Student: The target is the molybdopterin synthase sulfur carrier subunit from Exiguobacterium, possibly one domain of it: MIEVLCFAHVAEELAVRSYTVSAPQTIAALRADLADRGVSGAERLMFAVNERYEMDDYMIEDGDTVAVIPMVSGG

The starting design is a 77-residue minibinder: SEEERETRKQIKTVLRIAIRVFSRGSEEQKRQYHSFLIEQAGTEPDETKRAIVNELIAATDDSDAIVAVAKRLLAEQ

Backbone model:
Amino acid sequence: MIEVLCFAHVAEELAVRSYTVSAPQTIAALRADLADRGVSGAERLMFAVNERYEMDDYMIEDGDTVAVIPMVSGG
Amino acid sequence: SEEERETRKQIKTVLRIAIRVFSRGSEEQKRQYHSFLIEQAGTEPDETKRAIVNELIAATDDSDAIVAVAKRLLAEQ
């Protein structure tokens, strides 16, 4: 299983601090799943797999922890 | 204490990412993470998590200062 940690508006919109999803899957697939769950601005999310930012083609494996970090544009 | 364990895990994650970003990240990554910390403080209902995030925000714009604060806070968890 992959553990997904939610912060800021993502945590508010999902009403959870964390949840789990099946492994393996790409970050692209997880981004789409977050949008399907009702997260706004999914195209502006960054993903830290085990505390390292990774790109959409990265394959998240069983046992990984993914932090979903909104890209907050400060102007 | 299950709730406390979950809270610590989230705190540790935020602090570890901060250390990596402000030690090795691009200026854009640093700016984006700083903006994220501000949003996190504004949306966080847990007083303990909010206080820790606010300590990071209160550190100077100097990346070395933020890393030092994050490492100290991480050691306290």

Where do the two meet?

Tutor: Binder helices 1 and 2 lie across the target's strands and loops. There the target offers a largely nonpolar surface, including Leu5, Phe7, Tyr53 and Ile69, along with charged Glu3, Arg17, Glu51 and Arg52. All structures and binding effects here are computed, and none has been tested experimentally.

Student: What does G42E, in helix 2, do?

Tutor: Predicted affinity is essentially unchanged. Neither glycine nor glutamate keeps a contact with the target, so the new charge has no evident partner. The starting sequence remains the working design, the one each candidate is built from and compared with.

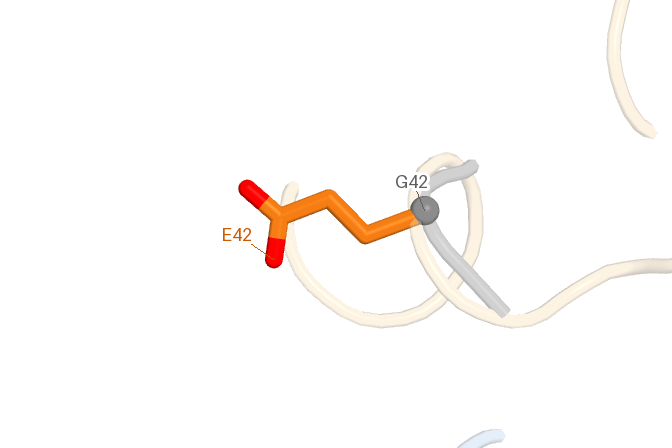
G42E, with no target residue near enough to draw; close-ups show the old side chain in gray, the new in orange and target residues in blue. Throughout, dashed lines are the polar contacts of just the one model drawn; the text follows the consensus of the predictions, so the two can differ.

Student: And E6D, in helix 1?

Tutor: The calculation is indifferent, so Glu6 stays. It hydrogen-bonds to target Ser18, whereas the shorter aspartate only grazes target Arg17. That hydrogen bond seems to contribute little.

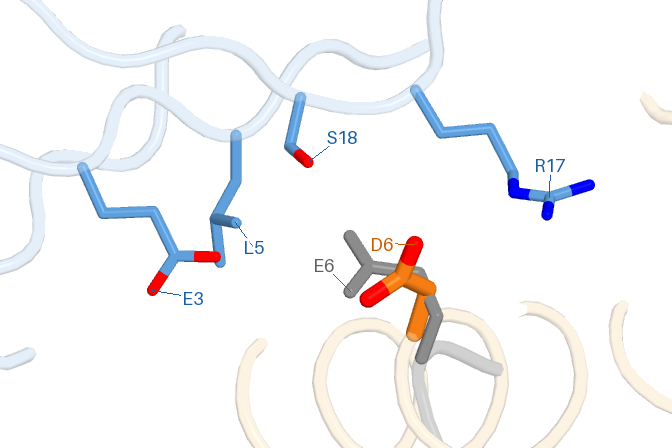
E6D beside target Glu3, Leu5, Arg17 and Ser18.

Student: What about Q10D in helix 1 with F36Y in helix 2?

Tutor: The pair is strongly disfavored by the calculation and is dropped. Binder Gln10 hydrogen-bonds to the target backbone at Cys6 and Arg17, while binder Phe36 rests against target Phe7, Ala8, Ile69 and Pro70. The candidate cannot be placed reliably, so its contacts are unknown. Aspartate may be too short, or tyrosine's hydroxyl unwelcome among nonpolar neighbors.

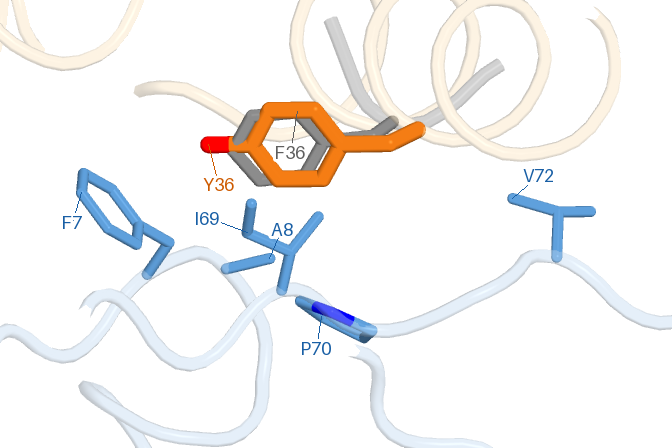
F36Y among target Phe7, Ala8, Ile69, Pro70 and Val72.

Student: How does Q10W fare with E39N, in helix 2?

Tutor: Predicted affinity decreases sharply, and neither is kept. Binder Trp10 still meets target Phe7 but loses glutamine's backbone hydrogen bonds. Binder Asn39 retains target Val72 but gives up Ala8 and the bonds to His9. Binder Glu6 and Thr7 also lose their hydrogen bonds, suggesting that the bulky ring displaces helix 1.

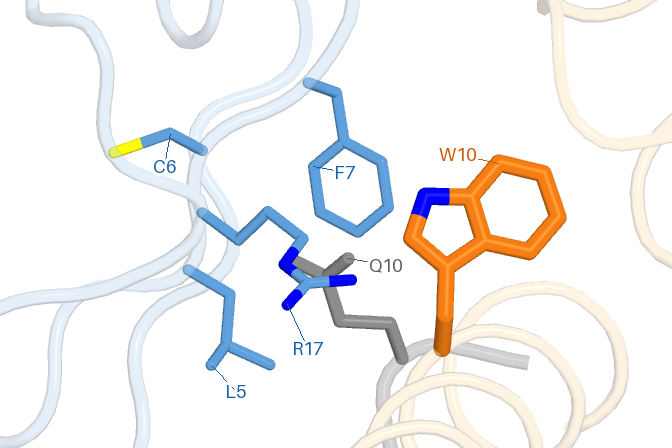
Q10W beside target Leu5, Cys6, Phe7 and Arg17.

Student: What happens with T13H alone, in helix 1?

Tutor: It underperforms badly in silico, so Thr13 stays. Threonine sits against target Leu5. Histidine keeps that contact, reaches target Thr65 and hydrogen-bonds to target Glu51. Meanwhile, helix 2 gains a contact with target Tyr53 but loses contacts at Ala8 and Glu12. The larger side chain may shift how the binder sits, at a cost that a new hydrogen bond does not repay.

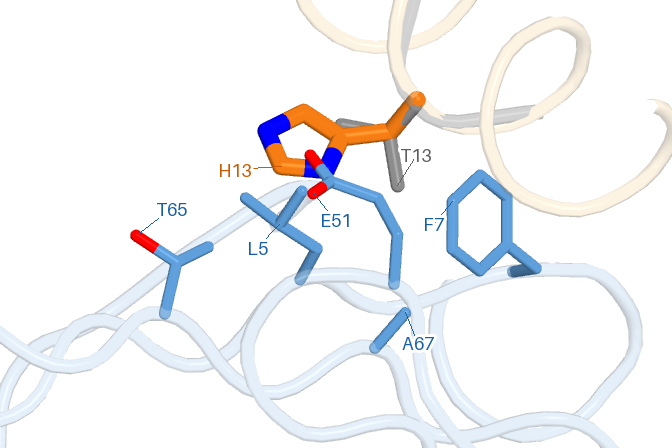
T13H with target Leu5, Phe7, Glu51, Thr65 and Ala67.

Student: Suppose helix 1 takes T7G, Q10S and R20F together?

Tutor: The predicted effect is strongly negative, and the working design stands. Binder Thr7 and Gln10 normally hydrogen-bond around target Arg17, and binder Arg20 bonds to the backbone of target Glu51. No trustworthy arrangement emerges for this candidate. Those bonds may be lost, and glycine can destabilize a helix, but no single substitution can be blamed.

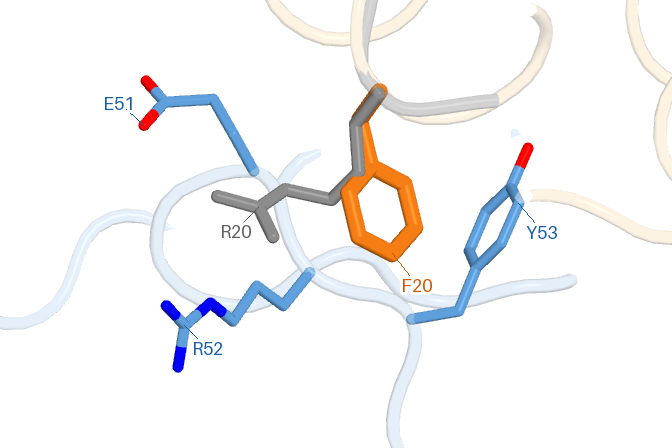
R20F, overlaid on the working design's pose, with target Glu51, Arg52 and Tyr53.

Student: Suppose helix 2 takes Q29L and Q40V?

Tutor: Predicted affinity increases, and both enter the working design. Binder Gln29 only brushes target Tyr53, whereas leucine settles against it, as binder Ile17 now does too. Binder Val40 gives up glutamine's hydrogen bond to the backbone of target Ala8 and most of its contact with target Phe7. Better nonpolar packing around Tyr53 plausibly outweighs those losses, though the two effects are not separated.

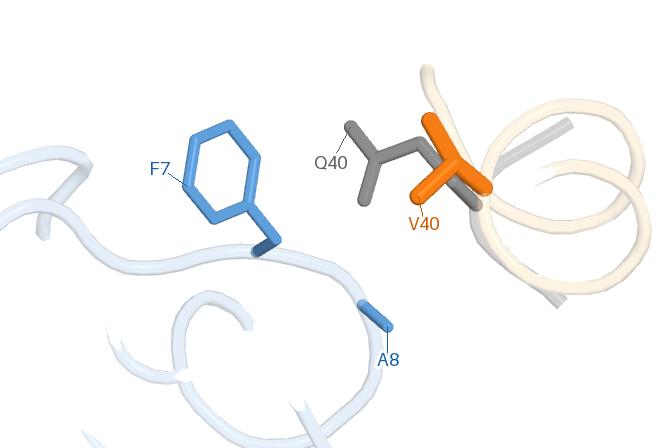
Q40V near target Phe7 and Ala8.

Student: What follows from L29M with E39D?

Tutor: They perform about the same in silico as the working design and are not adopted. Methionine covers target Tyr53 as leucine does, so either nonpolar side chain seems adequate. Binder Asp39 trades glutamate's contact with target Val72 for a faint one with Ala8, at no apparent cost.

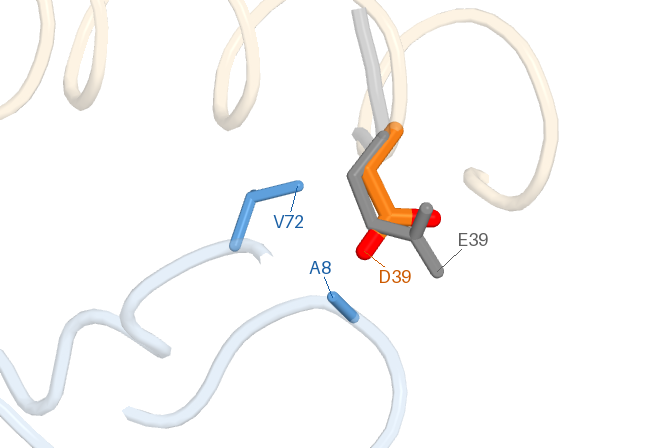
E39D near target Ala8 and Val72.

Student: And V40N, with D46N in a loop and R72E in helix 4?

Tutor: These are expected to hurt considerably and are discarded. Binder Val40 only skims target Phe7, binder Asp46 skims target Arg17, and binder Arg72 has no lasting target contact. The candidate's placement is uncertain, and those sparse earlier contacts do not explain so large a drop.

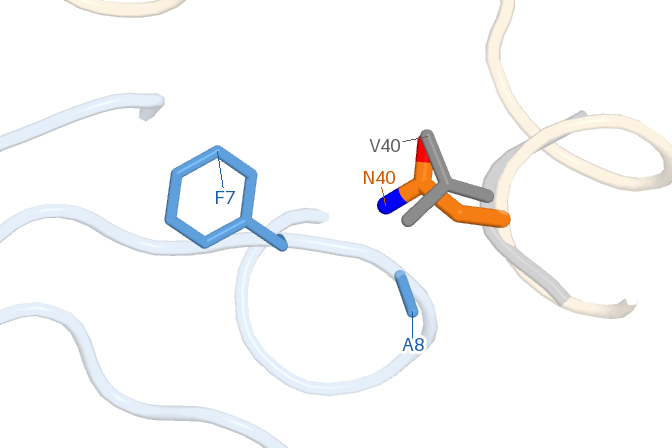
V40N, overlaid on the working design's pose, with target Phe7 and Ala8.

Student: How about Q10A with Q32R, in helix 2?

Tutor: The calculation strongly disfavors them, so both glutamines stay. Binder Ala10 touches target Phe7, but a methyl group cannot hydrogen-bond. Binder Arg32 keeps target Met71 and adds Met46, yet loses a bond to the backbone of target Val72. New contacts elsewhere, including a salt bridge from binder Arg16 to target Glu51, apparently cannot replace the lost bonds.

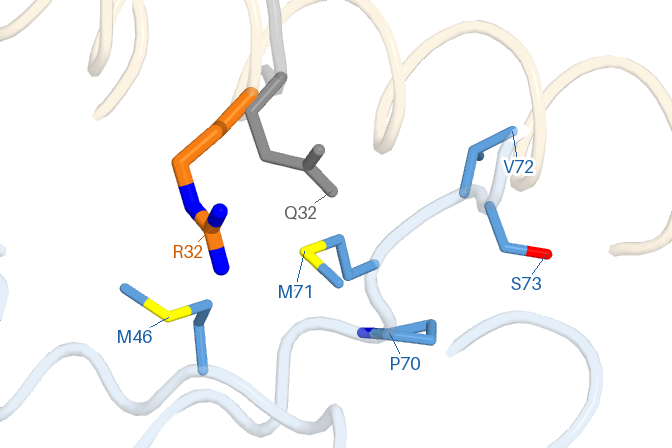
Q32R with target Met46, Pro70, Met71, Val72 and Ser73.

Student: What do E6K and Q10I do alongside K49Q, in helix 3?

Tutor: Predicted affinity decreases, and none carries forward. Binder Ile10 lies against target Phe7 and Arg17 without glutamine's backbone bonds. Binder Lys6 still bonds to target Ser18 but loses the salt bridge that Glu6 makes with Arg17 in the working design. Removing binder Lys49's positive charge from beside that arginine seems insufficient compensation.

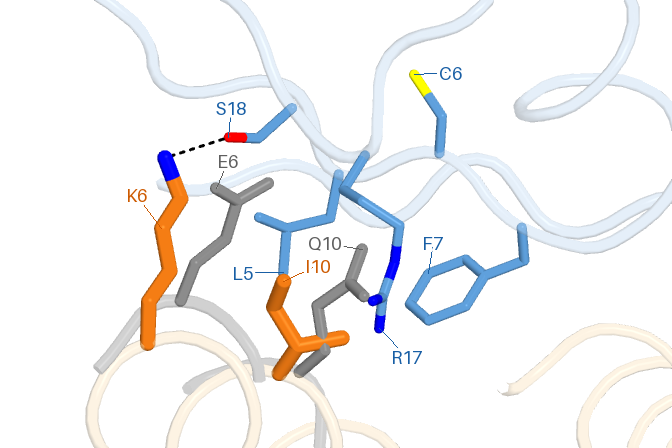
Q10I and E6K beside target Leu5, Cys6, Phe7, Arg17 and Ser18.

Student: What about E39D, D46P and K49R?

Tutor: This candidate underperforms in silico and is set aside. Binder Asp39 loosens the contact with target Val72, binder Pro46 grazes target Arg17 as aspartate does, and binder Arg49 keeps a positive charge near it. Such small changes explain little, although proline might strain the loop.

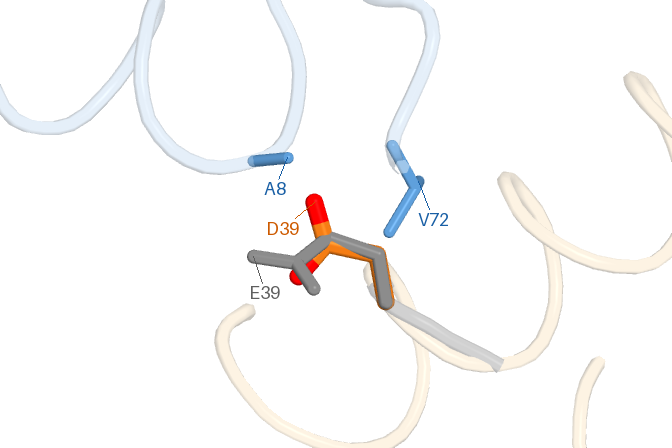
E39D with target Ala8 and Val72.

Student: And E6Q, K9N and R16K, all in helix 1?

Tutor: The predicted effect is neutral, leaving the working design in place. Binder Gln6 loses the bonds to target Arg17 and Ser18. Binder Asn9 makes a hydrogen bond to target Glu3 in place of lysine's salt bridge, and no longer bonds to target Thr65. Binder Lys16 leans on target Glu51 as arginine does. The lost salt bridges may be worth little because water competes for them.

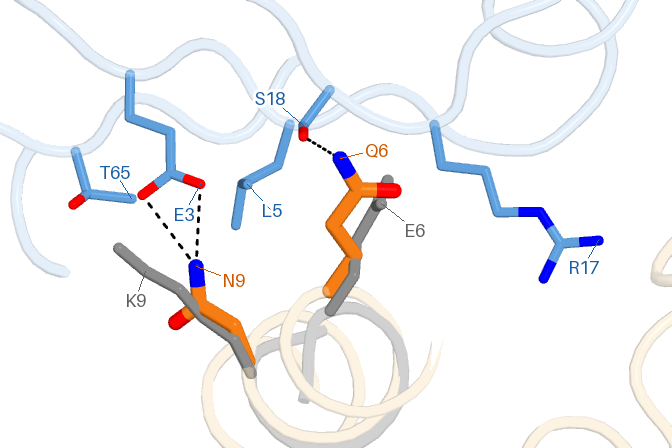
K9N and E6Q with target Glu3, Leu5, Arg17, Ser18 and Thr65.

Student: How does Q10R with F36Y compare?

Tutor: Predicted affinity falls steeply, and neither is retained. Binder Arg10 preserves the backbone hydrogen bonds but puts a positive charge beside target Arg17. Binder Tyr36 keeps target Ile69 while losing Phe7 and Pro70. Repulsion, poorer aromatic packing or both could be responsible, so keeping those bonds is not enough here.

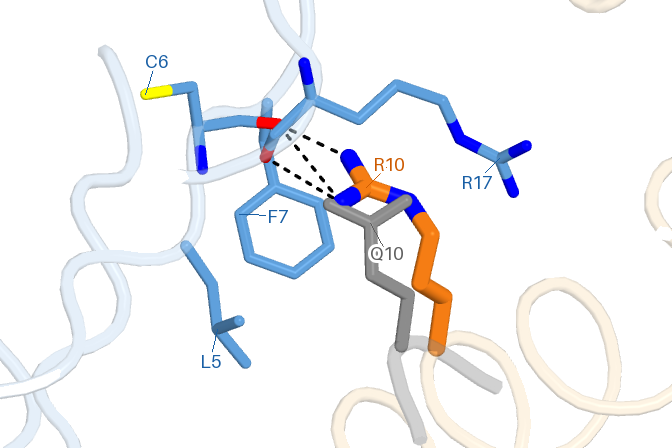
Q10R beside target Leu5, Cys6, Phe7 and Arg17.

Student: What comes of K12I in helix 1, with E39A and D46N?

Tutor: The combination is favored by the calculation and becomes the working design. Binder position 12 has no persistent target contact with either side chain, binder Ala39 only lightly touches target Ala8 and Val72, and binder Asn46 still grazes target Arg17. Elsewhere, binder Lys9 gains packing against target Thr65, and binder Thr43 against target Glu12. The binder may sit a little differently, but the substituted residues' own contacts do not explain the gain.

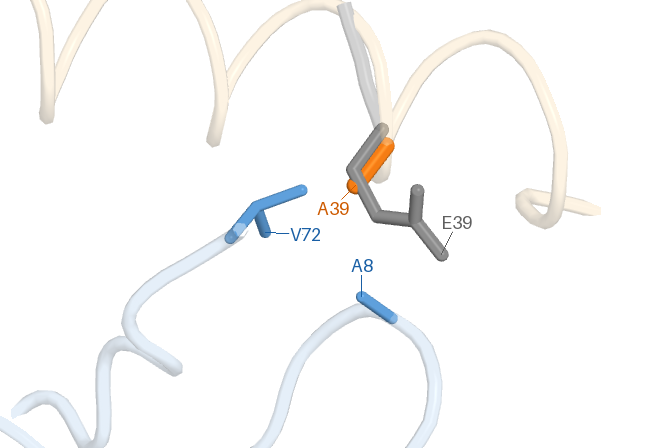
E39A near target Ala8 and Val72.

Student: What does A65K do, in helix 4?

Tutor: Predicted affinity holds level, so Ala65 stays. Neither residue engages the target. A salt bridge appears between binder Glu44 and target Arg17, with no evident benefit.

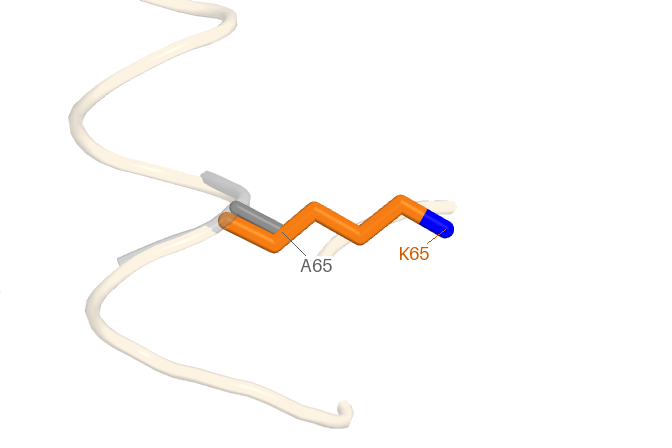
A65K, with no target residue near enough to draw.

Student: And T7V, in helix 1?

Tutor: It is expected to help, and it is kept. Threonine hydrogen-bonds to target Arg17, while the similarly shaped, nonpolar valine packs against it. That arginine loses its salt bridge to binder Glu6 but gains one to binder Glu44, plus a hydrogen bond with binder Gln10. Binder Lys49 also reaches target Phe7. This substitution earns the credit alone, perhaps because valine supports the arginine's hydrocarbon stem and leaves its charged tip free for other partners.

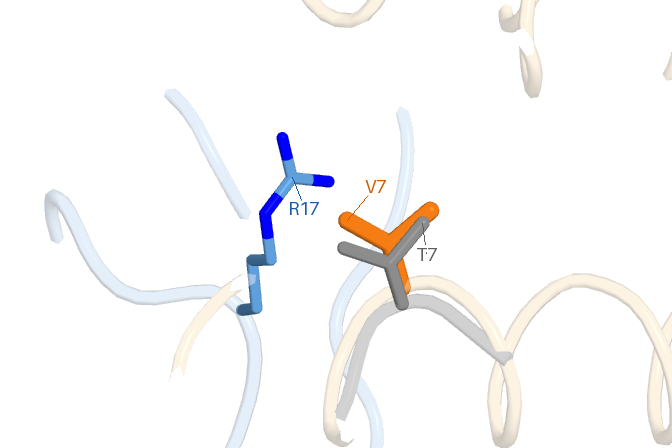
T7V beside target Arg17.

Student: Which design comes out best overall?

Tutor: The one carrying T7V, K12I, Q29L, E39A, Q40V and D46N. It far outperforms the start in silico, and its interface is predicted with confidence.

Its sequence is: SEEEREVRKQIITVLRIAIRVFSRGSEELKRQYHSFLIAVAGTEPNETKRAIVNELIAATDDSDAIVAVAKRLLAEQ

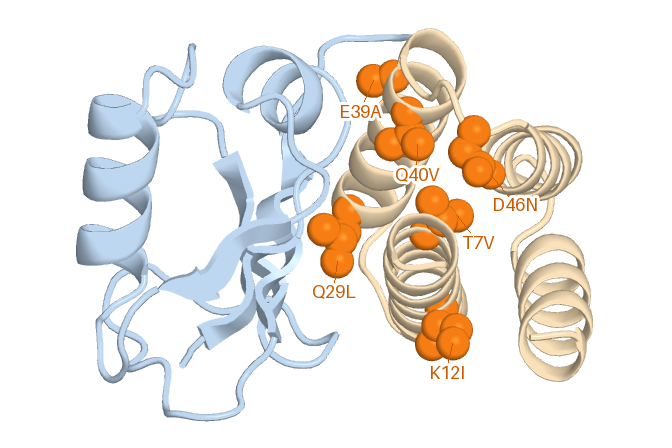
The whole final complex, with the target pale blue, the binder pale orange and side chains that differ from the start as orange spheres.

Student: What does this target want from a binder?

Tutor: The predictions favor glutamine at binder position 10, a neutral side chain that bonds to the target backbone at Cys6 and Arg17 while touching Phe7. Every candidate replacing it fares worse, though each also carries other substitutions. They also favor compact Thr13 against target Leu5, and nonpolar Val7 against target Arg17, whose charge is met by binder Glu3 and Glu44.

Nonpolar packing supplies much of the remaining modeled interface. Binder Val14 and Phe36 cover target Phe7, with Phe36 also meeting target Ile69 and Pro70. Binder Ile17, Val21 and Leu29 gather around target Tyr53, and methionine appears acceptable at position 29. Binder positions 6, 9, 16 and 42 tolerate the similar or polar replacements seen in the neutral candidates, and position 39 needs no acid.

The calculations argue against histidine at binder position 13. Less certainly, because the substitutions come in combinations, they discourage tyrosine at 36 and any change at 10 that sacrifices the backbone hydrogen bonds or brings positive charge beside target Arg17.